Side-chain preferences at the interface between a nanobody and a Streptomyces HEAT repeat protein

The target was a HEAT repeat protein from Streptomyces, possibly a single domain of it, with the sequence: MPHDPSKTWLDALALLERDEAHLRLGAIAVMKRLTADNKDLVAPSAEVLQRALHQWEKDEPDLHQDVQTAAKELVATLTGQDPQQPGGPGRSS

The binder was a 118-residue nanobody (VHH), which began as: QVQLVESGGGLVQAGGSLRLSCAASGSIFSNKIMGWYRQAPGKERELVAAIGNKLGFSYYADSVKGRFTISRDNAKNTVYLQMNSLKPEDTAVYYCAAIDTLYLPYYWGQGTQVTVSS

Modelled complex:
Amino acid sequence: MPHDPSKTWLDALALLERDEAHLRLGAIAVMKRLTADNKDLVAPSAEVLQRALHQWEKDEPDLHQDVQTAAKELVATLTGQDPQQPGGPGRSS
Amino acid sequence: QVQLVESGGGLVQAGGSLRLSCAASGSIFSNKIMGWYRQAPGKERELVAAIGNKLGFSYYADSVKGRFTISRDNAKNTVYLQMNSLKPEDTAVYYCAAIDTLYLPYYWGQGTQVTVSS
């Protein structure tokens, strides 16, 4: 049933550091699941994915489109999942 | 067998600071996420902090957030844990770990004892 989510999250980050598209996609899928169940992982996961996108888009002209799309979609979910206070500082966009 | 060697542990009073070091031998360090775990007597080993390589992320357990800082020096194959504002509940053996991929074995050091007296 529950495993230590921090260990599983670190395993996903290790896959995200790999070059292979299918491993990165697997990592993003695991992160999506973990962040749905563990709100403490939302902010750090969004930050890591945004950094990953920045590095990949800078350094990898052949970045697989599915990886880019999956990462961007998860970032959008994670940054939209953080409920804003009514009238709060949600002024991005 | 690849070695990770922790150092920097010791006895310190509450509120004090220690800096742990973990030197890697062999080629384990490159392209790895590095982490620190700790284990207090009678408790399960828990993740304390981790640091990525290319992605530049850091992770901290809630119990140490704001007090501990993980860093790495790839030129020296070394990862550090700066521990500030230490509390007696931080008393544990601290282990360095290298994380390769999902479900693959971690590489572990032998540990360094940290004891925080009140």

The site was mostly helical, spanning the target's Ser6 to Glu17 and Pro44 to Trp56, with loop residues such as Arg18 and Asp19 alongside. Residues are numbered sequentially along each chain, without an antibody numbering scheme. All structures and outcomes described here were computed, and none was measured in a laboratory.

Initially, the binder's CDR2 made backbone hydrogen bonds to the target's Glu17 and Arg51, while CDR1, CDR3 and the framework lay against the helix bearing Leu10. Each variant was built on, and compared with, the best design so far, termed the current lead.

(1) Given K54H and Y106E, the binder was predicted to bind the target worse. In the starting design, CDR2's Lys54 had formed a salt bridge with the target's Asp19 and a backbone hydrogen bond to Glu17, while CDR3's Tyr106 rested against the target's Lys7. The variant could not be placed reliably, so its contacts were unknown. Losing a positive charge or an aromatic surface could each have mattered, and neither swap was kept.

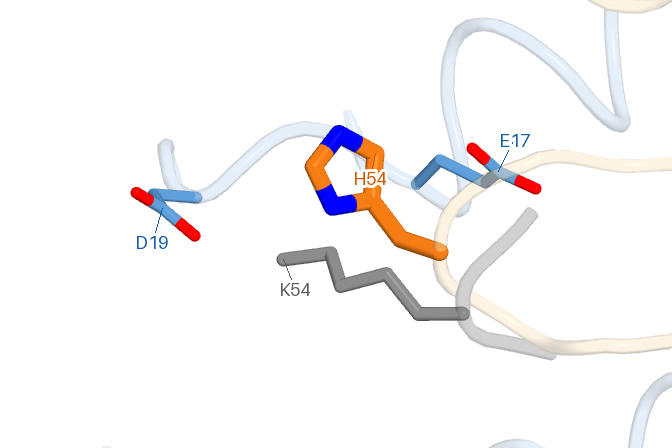
The K54H swap beside the target's Glu17 and Asp19, with the old side chain in gray, the new one in orange and target residues in blue. Each close-up shows one of several predicted models, with close polar atoms joined by dashes; the text goes by what most predictions agree on, which may be fewer bonds.

(2) The T101K, Y106W variant was expected to bind far more avidly than the current lead. Whereas Tyr106 had packed only on the target's Lys7, tryptophan also covered Leu10 and Asp11 and hydrogen-bonded to Asp11, as suits a broad ring with an NH donor. Thr101 had merely grazed the target, and its replacement found no stable partner. Elsewhere, framework Tyr37 gained a hydrogen bond to the target's Ser6. The contacts pointed to Trp106, although its effect was not isolated, and both swaps were carried forward.

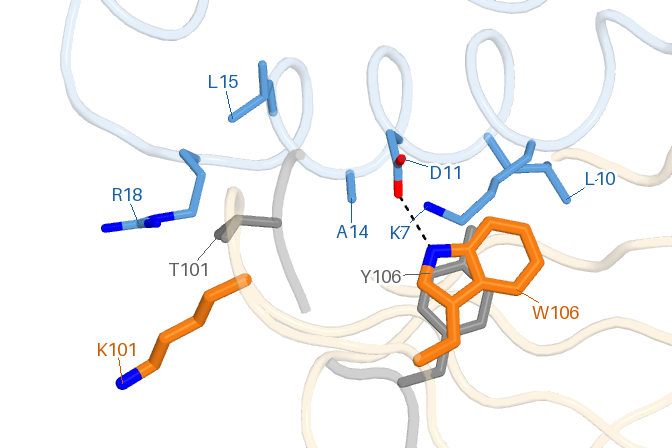
Y106W and T101K, with the target's Lys7, Leu10, Asp11, Ala14, Leu15 and Arg18.

(3) The Y59I, L102V variant seemed, in the model, to bind less strongly than the current lead. In CDR2, Tyr59 had spanned the target's Trp9 and Pro44, but isoleucine reached only Trp9. In CDR3, valine gave up Leu102's contact with the target's Leu15 and just brushed Arg18. Both smaller side chains presumably buried less nonpolar surface, and the variant was discarded.

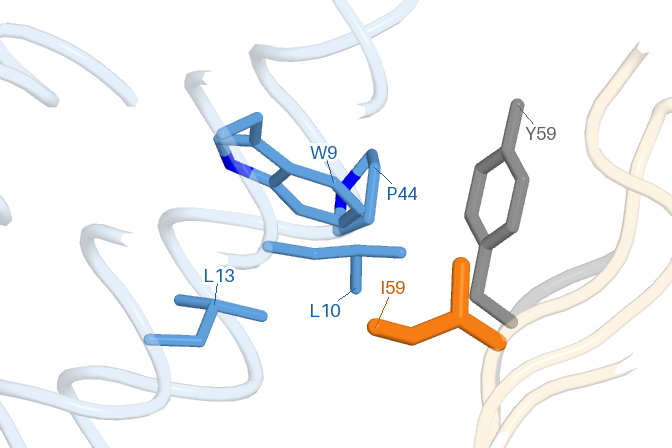
Y59I among the target's Trp9, Leu10, Leu13 and Pro44.

(4) Together, G52L, L102Y and P105A probably tightened binding, according to the prediction. Gly52 in CDR2 had scarcely met the target, whereas leucine lay against its Leu13 and Glu17, plausibly filling an empty space. Tyr102 exchanged the target's Leu15 for Arg18, a residue that aromatic rings often pack against, and position 105 remained uninvolved. Despite some lost contacts nearby, including that of the binder's Leu55 with the target's Leu16, this variant became the current lead.

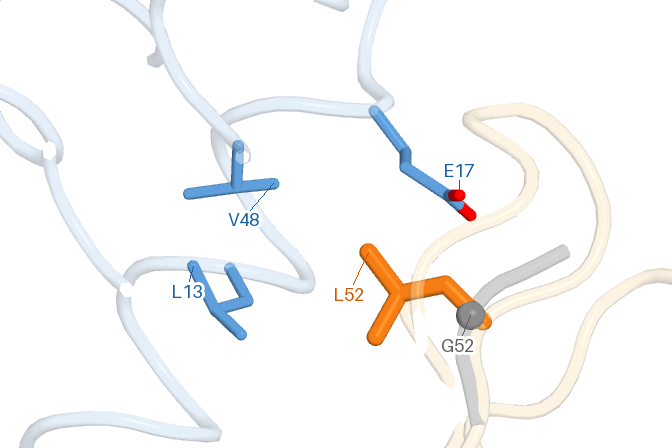
G52L beside the target's Leu13, Glu17 and Val48.

(5) The swaps modeled next were N53S, K101R and L104V, which appeared to leave binding essentially unaffected. Ser53 in CDR2 added hydrogen bonds to the target's Glu17, although the neighboring Lys54 lost one. The binder's Lys101 by now formed a salt bridge with Glu17, which arginine preserved, and Val104 touched the target's Asp11 and Leu15 as leucine had. These exchanges largely conserved the chemistry, and the current lead was retained.

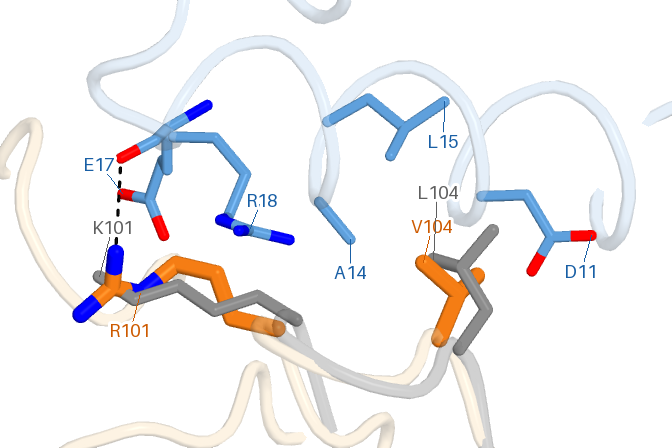
K101R and L104V, with the target's Asp11, Ala14, Leu15, Glu17 and Arg18.

(6) The modeled complex suggested that Y59R with L104Y loosened binding greatly. Arg59 kept tyrosine's contacts with the target's Trp9 and Pro44 and even added a salt bridge to Asp40, while Tyr104 held the target's Leu15 but lost Asp11. The contacts did not explain so large a decline, though a charge beside a nonpolar patch or a bulky ring at 104 might have fitted poorly. Both swaps were dropped.

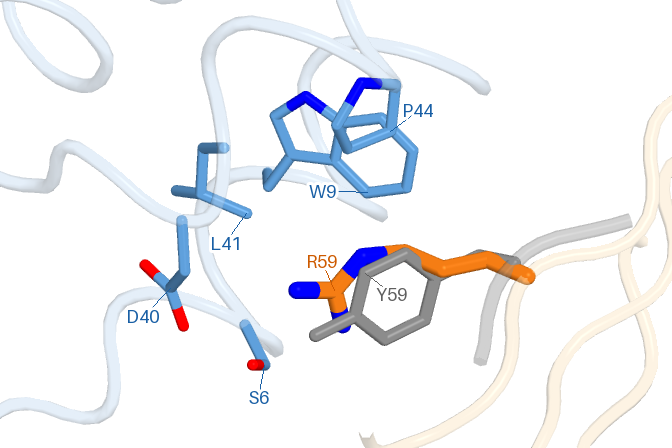
Y59R with the target's Ser6, Trp9, Asp40, Leu41 and Pro44.

(7) With K54R, G56L, K101L and W106D, the binder was predicted to bind the target less well. Arg54 maintained the salt bridge to the target's Asp19, and Leu56 the backbone bond to its Arg51. Leu101, however, could not pair with the target's Glu17. Asp106 gained a salt bridge to the target's Lys7, but abandoned Leu10 and faced Asp11 with a like charge where tryptophan had offered a hydrogen bond. The CDR3 swaps seemed the likelier causes, and none of the four was kept.

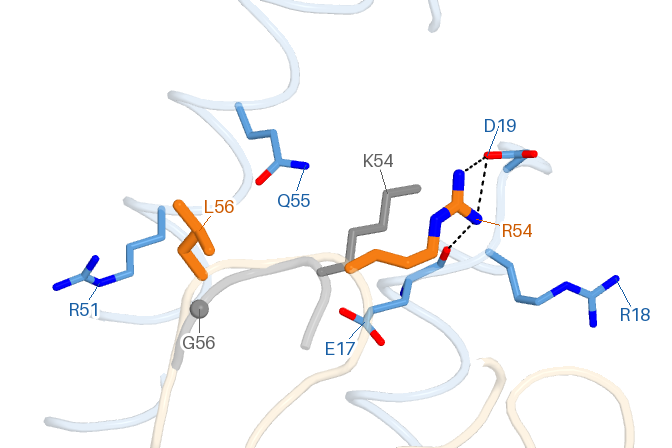
K54R and G56L, with the target's Glu17, Arg18, Asp19, Arg51 and Gln55.

(8) The L52D, G56F, F57L variant was expected to bind much less avidly than the current lead. Asp52 replaced leucine's packing with a negative charge near the target's Glu17, and the binder's Lys54 lost its salt bridge to Asp19. Phe57 had reached across the target's Trp9, Pro44, Glu47, Val48 and Arg51, but leucine fell short of Trp9 and Pro44. Phe56 simply kept the existing backbone bond. Repulsion and reduced packing probably combined, and the variant was set aside.

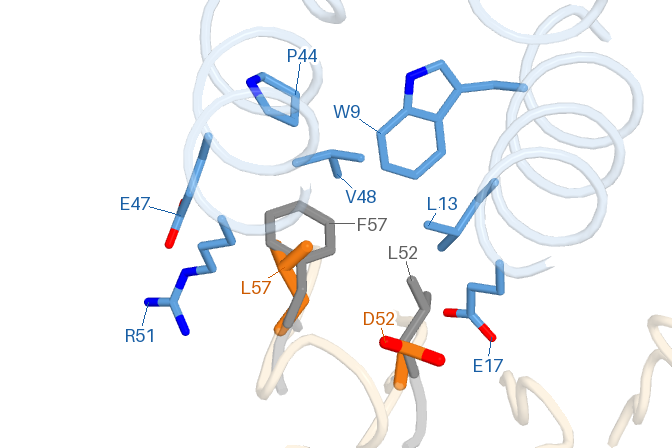
F57L and L52D, with the target's Trp9, Leu13, Glu17, Pro44, Val48 and Arg51.

(9) The I33L, L55K, L104I variant seemed, by computation, to bind far less strongly. Previously, Ile33 in CDR1 had packed on the target's Leu13 and Ala14, Leu55 on its Glu17 and Ala52, and Leu104 on its Asp11 and Leu15. No dependable arrangement emerged for the variant, leaving the cause uncertain. Lys55 was the sharpest chemical change, but the altered branching at 33 or 104 could also have mattered. The current lead stood.

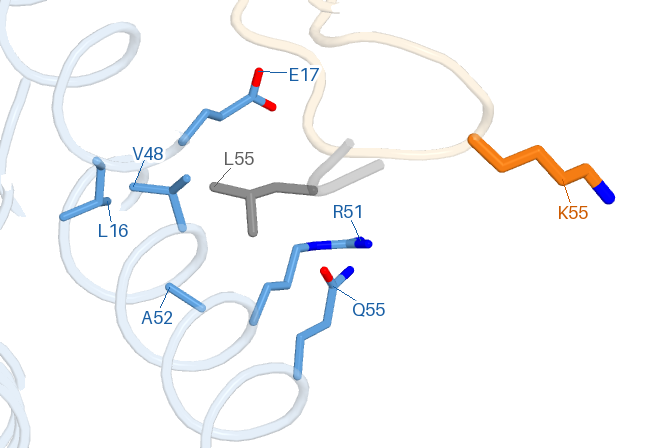
L55K laid onto the earlier design's pose, with the target's Leu16, Glu17, Val48, Arg51, Ala52 and Gln55.

(10) In the prediction, K32Y, N53D, G56A and Y103S probably left the binder holding the target more tightly. Positions 32 and 103 had no lasting contact before or after, and Ala56 kept the backbone bond to the target's Arg51. Asp53 gained a backbone hydrogen bond to the target's Glu17, although it brought a like charge close. The binder's Ile33 and Leu55 also reached the target's Leu10 and Gln55, respectively. These modest shifts did not clearly explain the gain, but all four swaps entered the current lead.

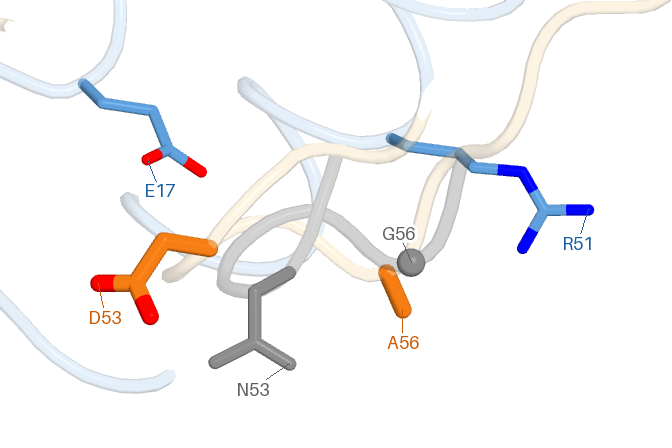
G56A and N53D beside the target's Glu17 and Arg51.

(11) When D53N and K101R were modeled, binding appeared to be unaffected. Asn53 removed the like charge beside the target's Glu17 while keeping the backbone bond, and Arg101 reproduced lysine's contacts, including the Glu17 salt bridge. The charge at 53 therefore seemed to matter little, and either basic residue apparently served at 101. Neither swap was adopted.

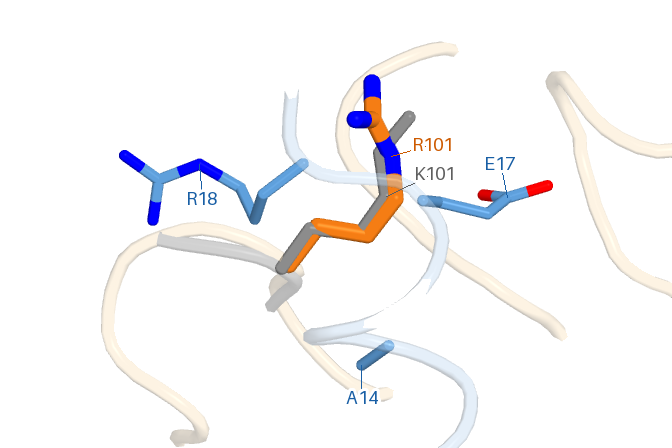
K101R with the target's Ala14, Glu17 and Arg18.

(12) The modeled complex indicated that I33F with I99K loosened binding severely. Ile33 had fitted against the target's Leu10, Leu13 and Ala14, whereas phenylalanine only skimmed Leu10 and Ala14, perhaps being too bulky to settle there. In CDR3, Lys99 replaced a marginal contact with packing on the target's Asp11 and Ala14 and a salt bridge to Asp11, but the binder's Leu104 lost its own Asp11 contact. The new ion pair did not rescue the variant, which was discarded.

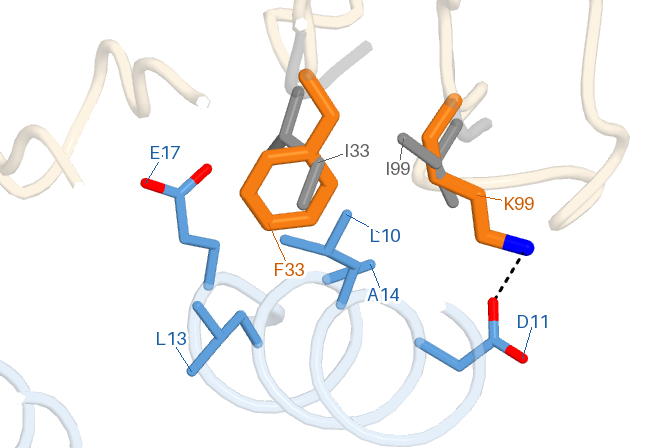
I33F and I99K, with the target's Leu10, Asp11, Leu13, Ala14 and Glu17.

(13) Given L52N, D53R, Y102W and L104M, the binder was predicted to bind worse. Asn52 traded packing on the target's Leu13 and Glu17 for a hydrogen bond to Glu17. Arg53 made no steady contact, and the backbone bonds from the binder's positions 53 to 55 to Glu17 disappeared. Trp102 still lay against the target's Arg18, and Met104 added its Ala14, so disturbance of CDR2 was the more plausible explanation. The swaps were not retained.

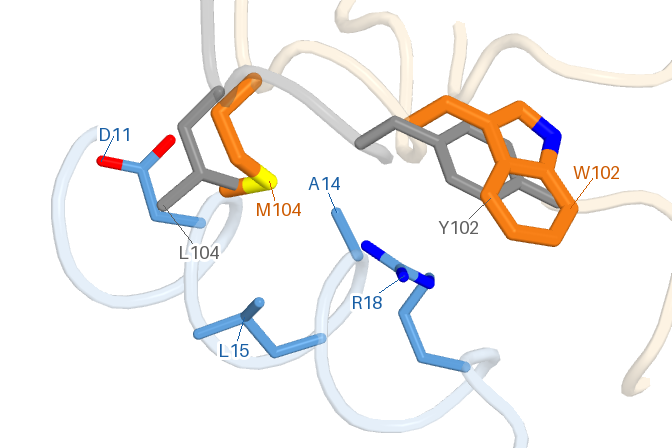
L104M and Y102W, with the target's Asp11, Ala14, Leu15 and Arg18.

(14) The F57D, W106F variant was expected to bind far less avidly than the current lead. Of the broad patch that Phe57 had covered, aspartate touched only the target's Arg51. Phe106 kept the target's Lys7 but lost Leu10 and, lacking a donor, the hydrogen bond to Asp11. Two aromatic anchors were thus diminished at once, so their shares could not be separated, and neither swap was kept.

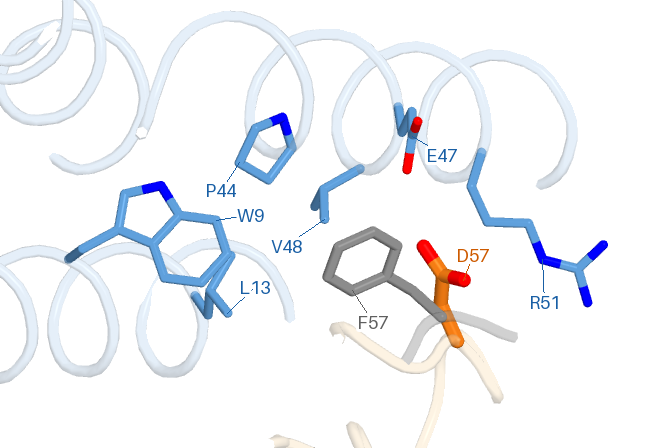
F57D among the target's Trp9, Leu13, Pro44, Glu47, Val48 and Arg51.

(15) The I33T, A50L, Y59I variant seemed to bind less strongly in the model. Thr33 hydrogen-bonded to the target's Glu17 but relinquished Leu10 and Leu13, and Leu50 in CDR2, though larger than alanine, still made only glancing contact. Ile59 left the target's Trp9 and Pro44 for Met1 and Val48. Framework Tyr37 and Leu47 also lost their hold on the target's first helix, suggesting that the binder had shifted. The current lead was unchanged.

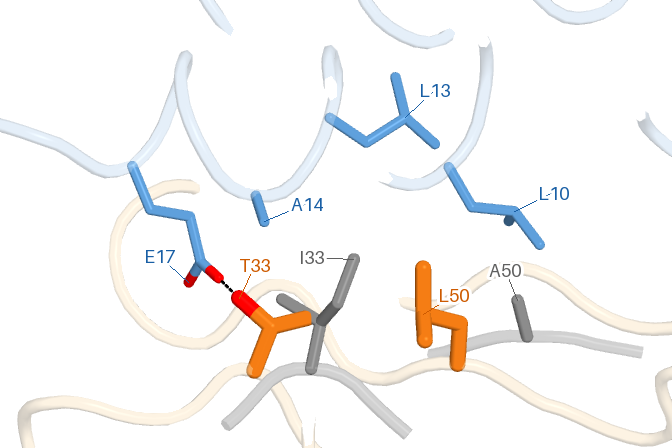
I33T and A50L, with the target's Leu10, Leu13, Ala14 and Glu17.

(16) Collectively, F57R, Y59F and L104E probably weakened binding, as modeled. Arg57 retained only the target's Arg51, now as a like-charged neighbor. Glu104 kept leucine's contacts but placed an acid beside the target's Asp11. Phe59 still covered the target's Trp9 and Pro44, so the two charged swaps were the stronger suspects. The variant was dropped.

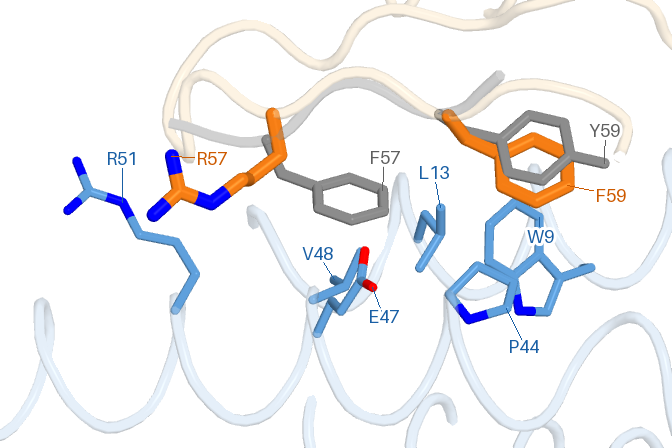
F57R and Y59F, with the target's Trp9, Leu13, Pro44, Glu47, Val48 and Arg51.

(17) Modeling A56G with A105G gave no apparent change in binding. Position 56 bonded to the target's Arg51 through its backbone, which glycine could do equally well, and position 105 stayed out of contact. Neither methyl group seemed important, and the current lead kept both alanines.

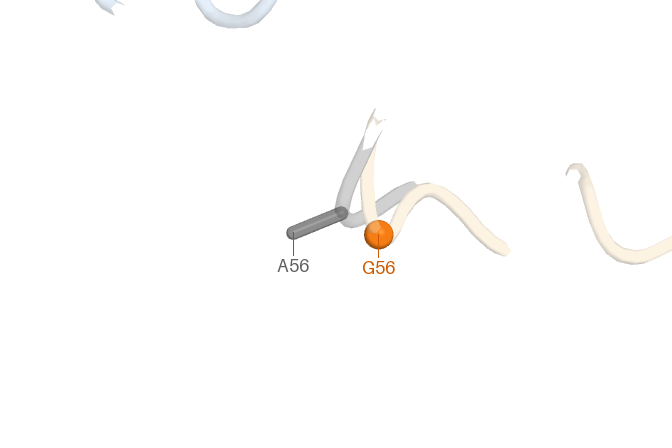
A56G, with no target residue close enough to be drawn.

(18) The modeled complex suggested that F57N with Y59Q loosened binding. Asn57 lost the target's Trp9 and Pro44 and made only faint contact with Glu47, Val48 and Arg51. Gln59 preserved tyrosine's contacts and added packing on the target's Val48 and a hydrogen bond to Glu47. These additions apparently could not replace the ring at 57, and the variant was set aside.

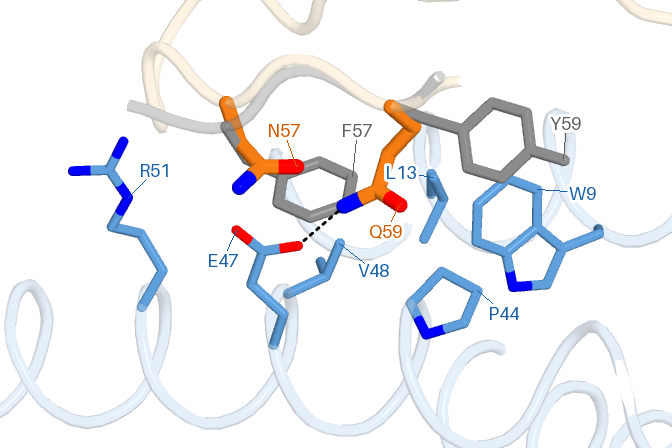
F57N and Y59Q, with the target's Trp9, Leu13, Pro44, Glu47, Val48 and Arg51.

The best design overall was variant 10, which carried K32Y, G52L, N53D, G56A, T101K, L102Y, Y103S, P105A and Y106W. Its interface was modeled with confidence, and it was predicted to bind far better than the starting design. Its sequence was: QVQLVESGGGLVQAGGSLRLSCAASGSIFSNYIMGWYRQAPGKERELVAAILDKLAFSYYADSVKGRFTISRDNAKNTVYLQMNSLKPEDTAVYYCAAIDKYSLAWYWGQGTQVTVSS

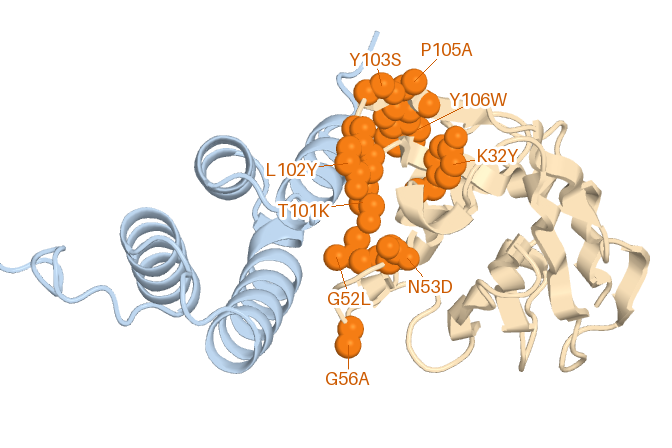
The whole final complex, with the target in pale blue, the binder in pale orange and the side chains that differ from the start as orange spheres.

Because swaps were always made in groups, the preferences at individual positions remained inferences. The predictions favored aromatic anchors on the binder: Phe57 and Tyr59 over the target's Trp9 and Pro44, and Trp106 over its Lys7 and Leu10, with a hydrogen bond to Asp11. Between these, they favored aliphatic packing by Ile33 and Leu52 around the target's Leu13. Further contacts came from the binder's Leu55 near the target's Ala52, leucine or valine at 104 against Leu15, Tyr102 against Arg18, and framework Tyr37 and Leu47 near Ser6.

At the site's acidic edge, the predictions favored Lys54 facing the target's Asp19, lysine or arginine at 101 facing Glu17, and an intact run of CDR2 backbone bonds. The binder tolerated serine, asparagine or aspartate at 53, and glycine or alanine at 56 and 105. The changes to avoid, as modeled, were shrinking the aromatic anchors, replacing Ile33, making position 52 polar, and placing acids at 104 or 106 near the target's Asp11. New salt bridges and hydrogen bonds repeatedly failed to compensate for lost nonpolar packing.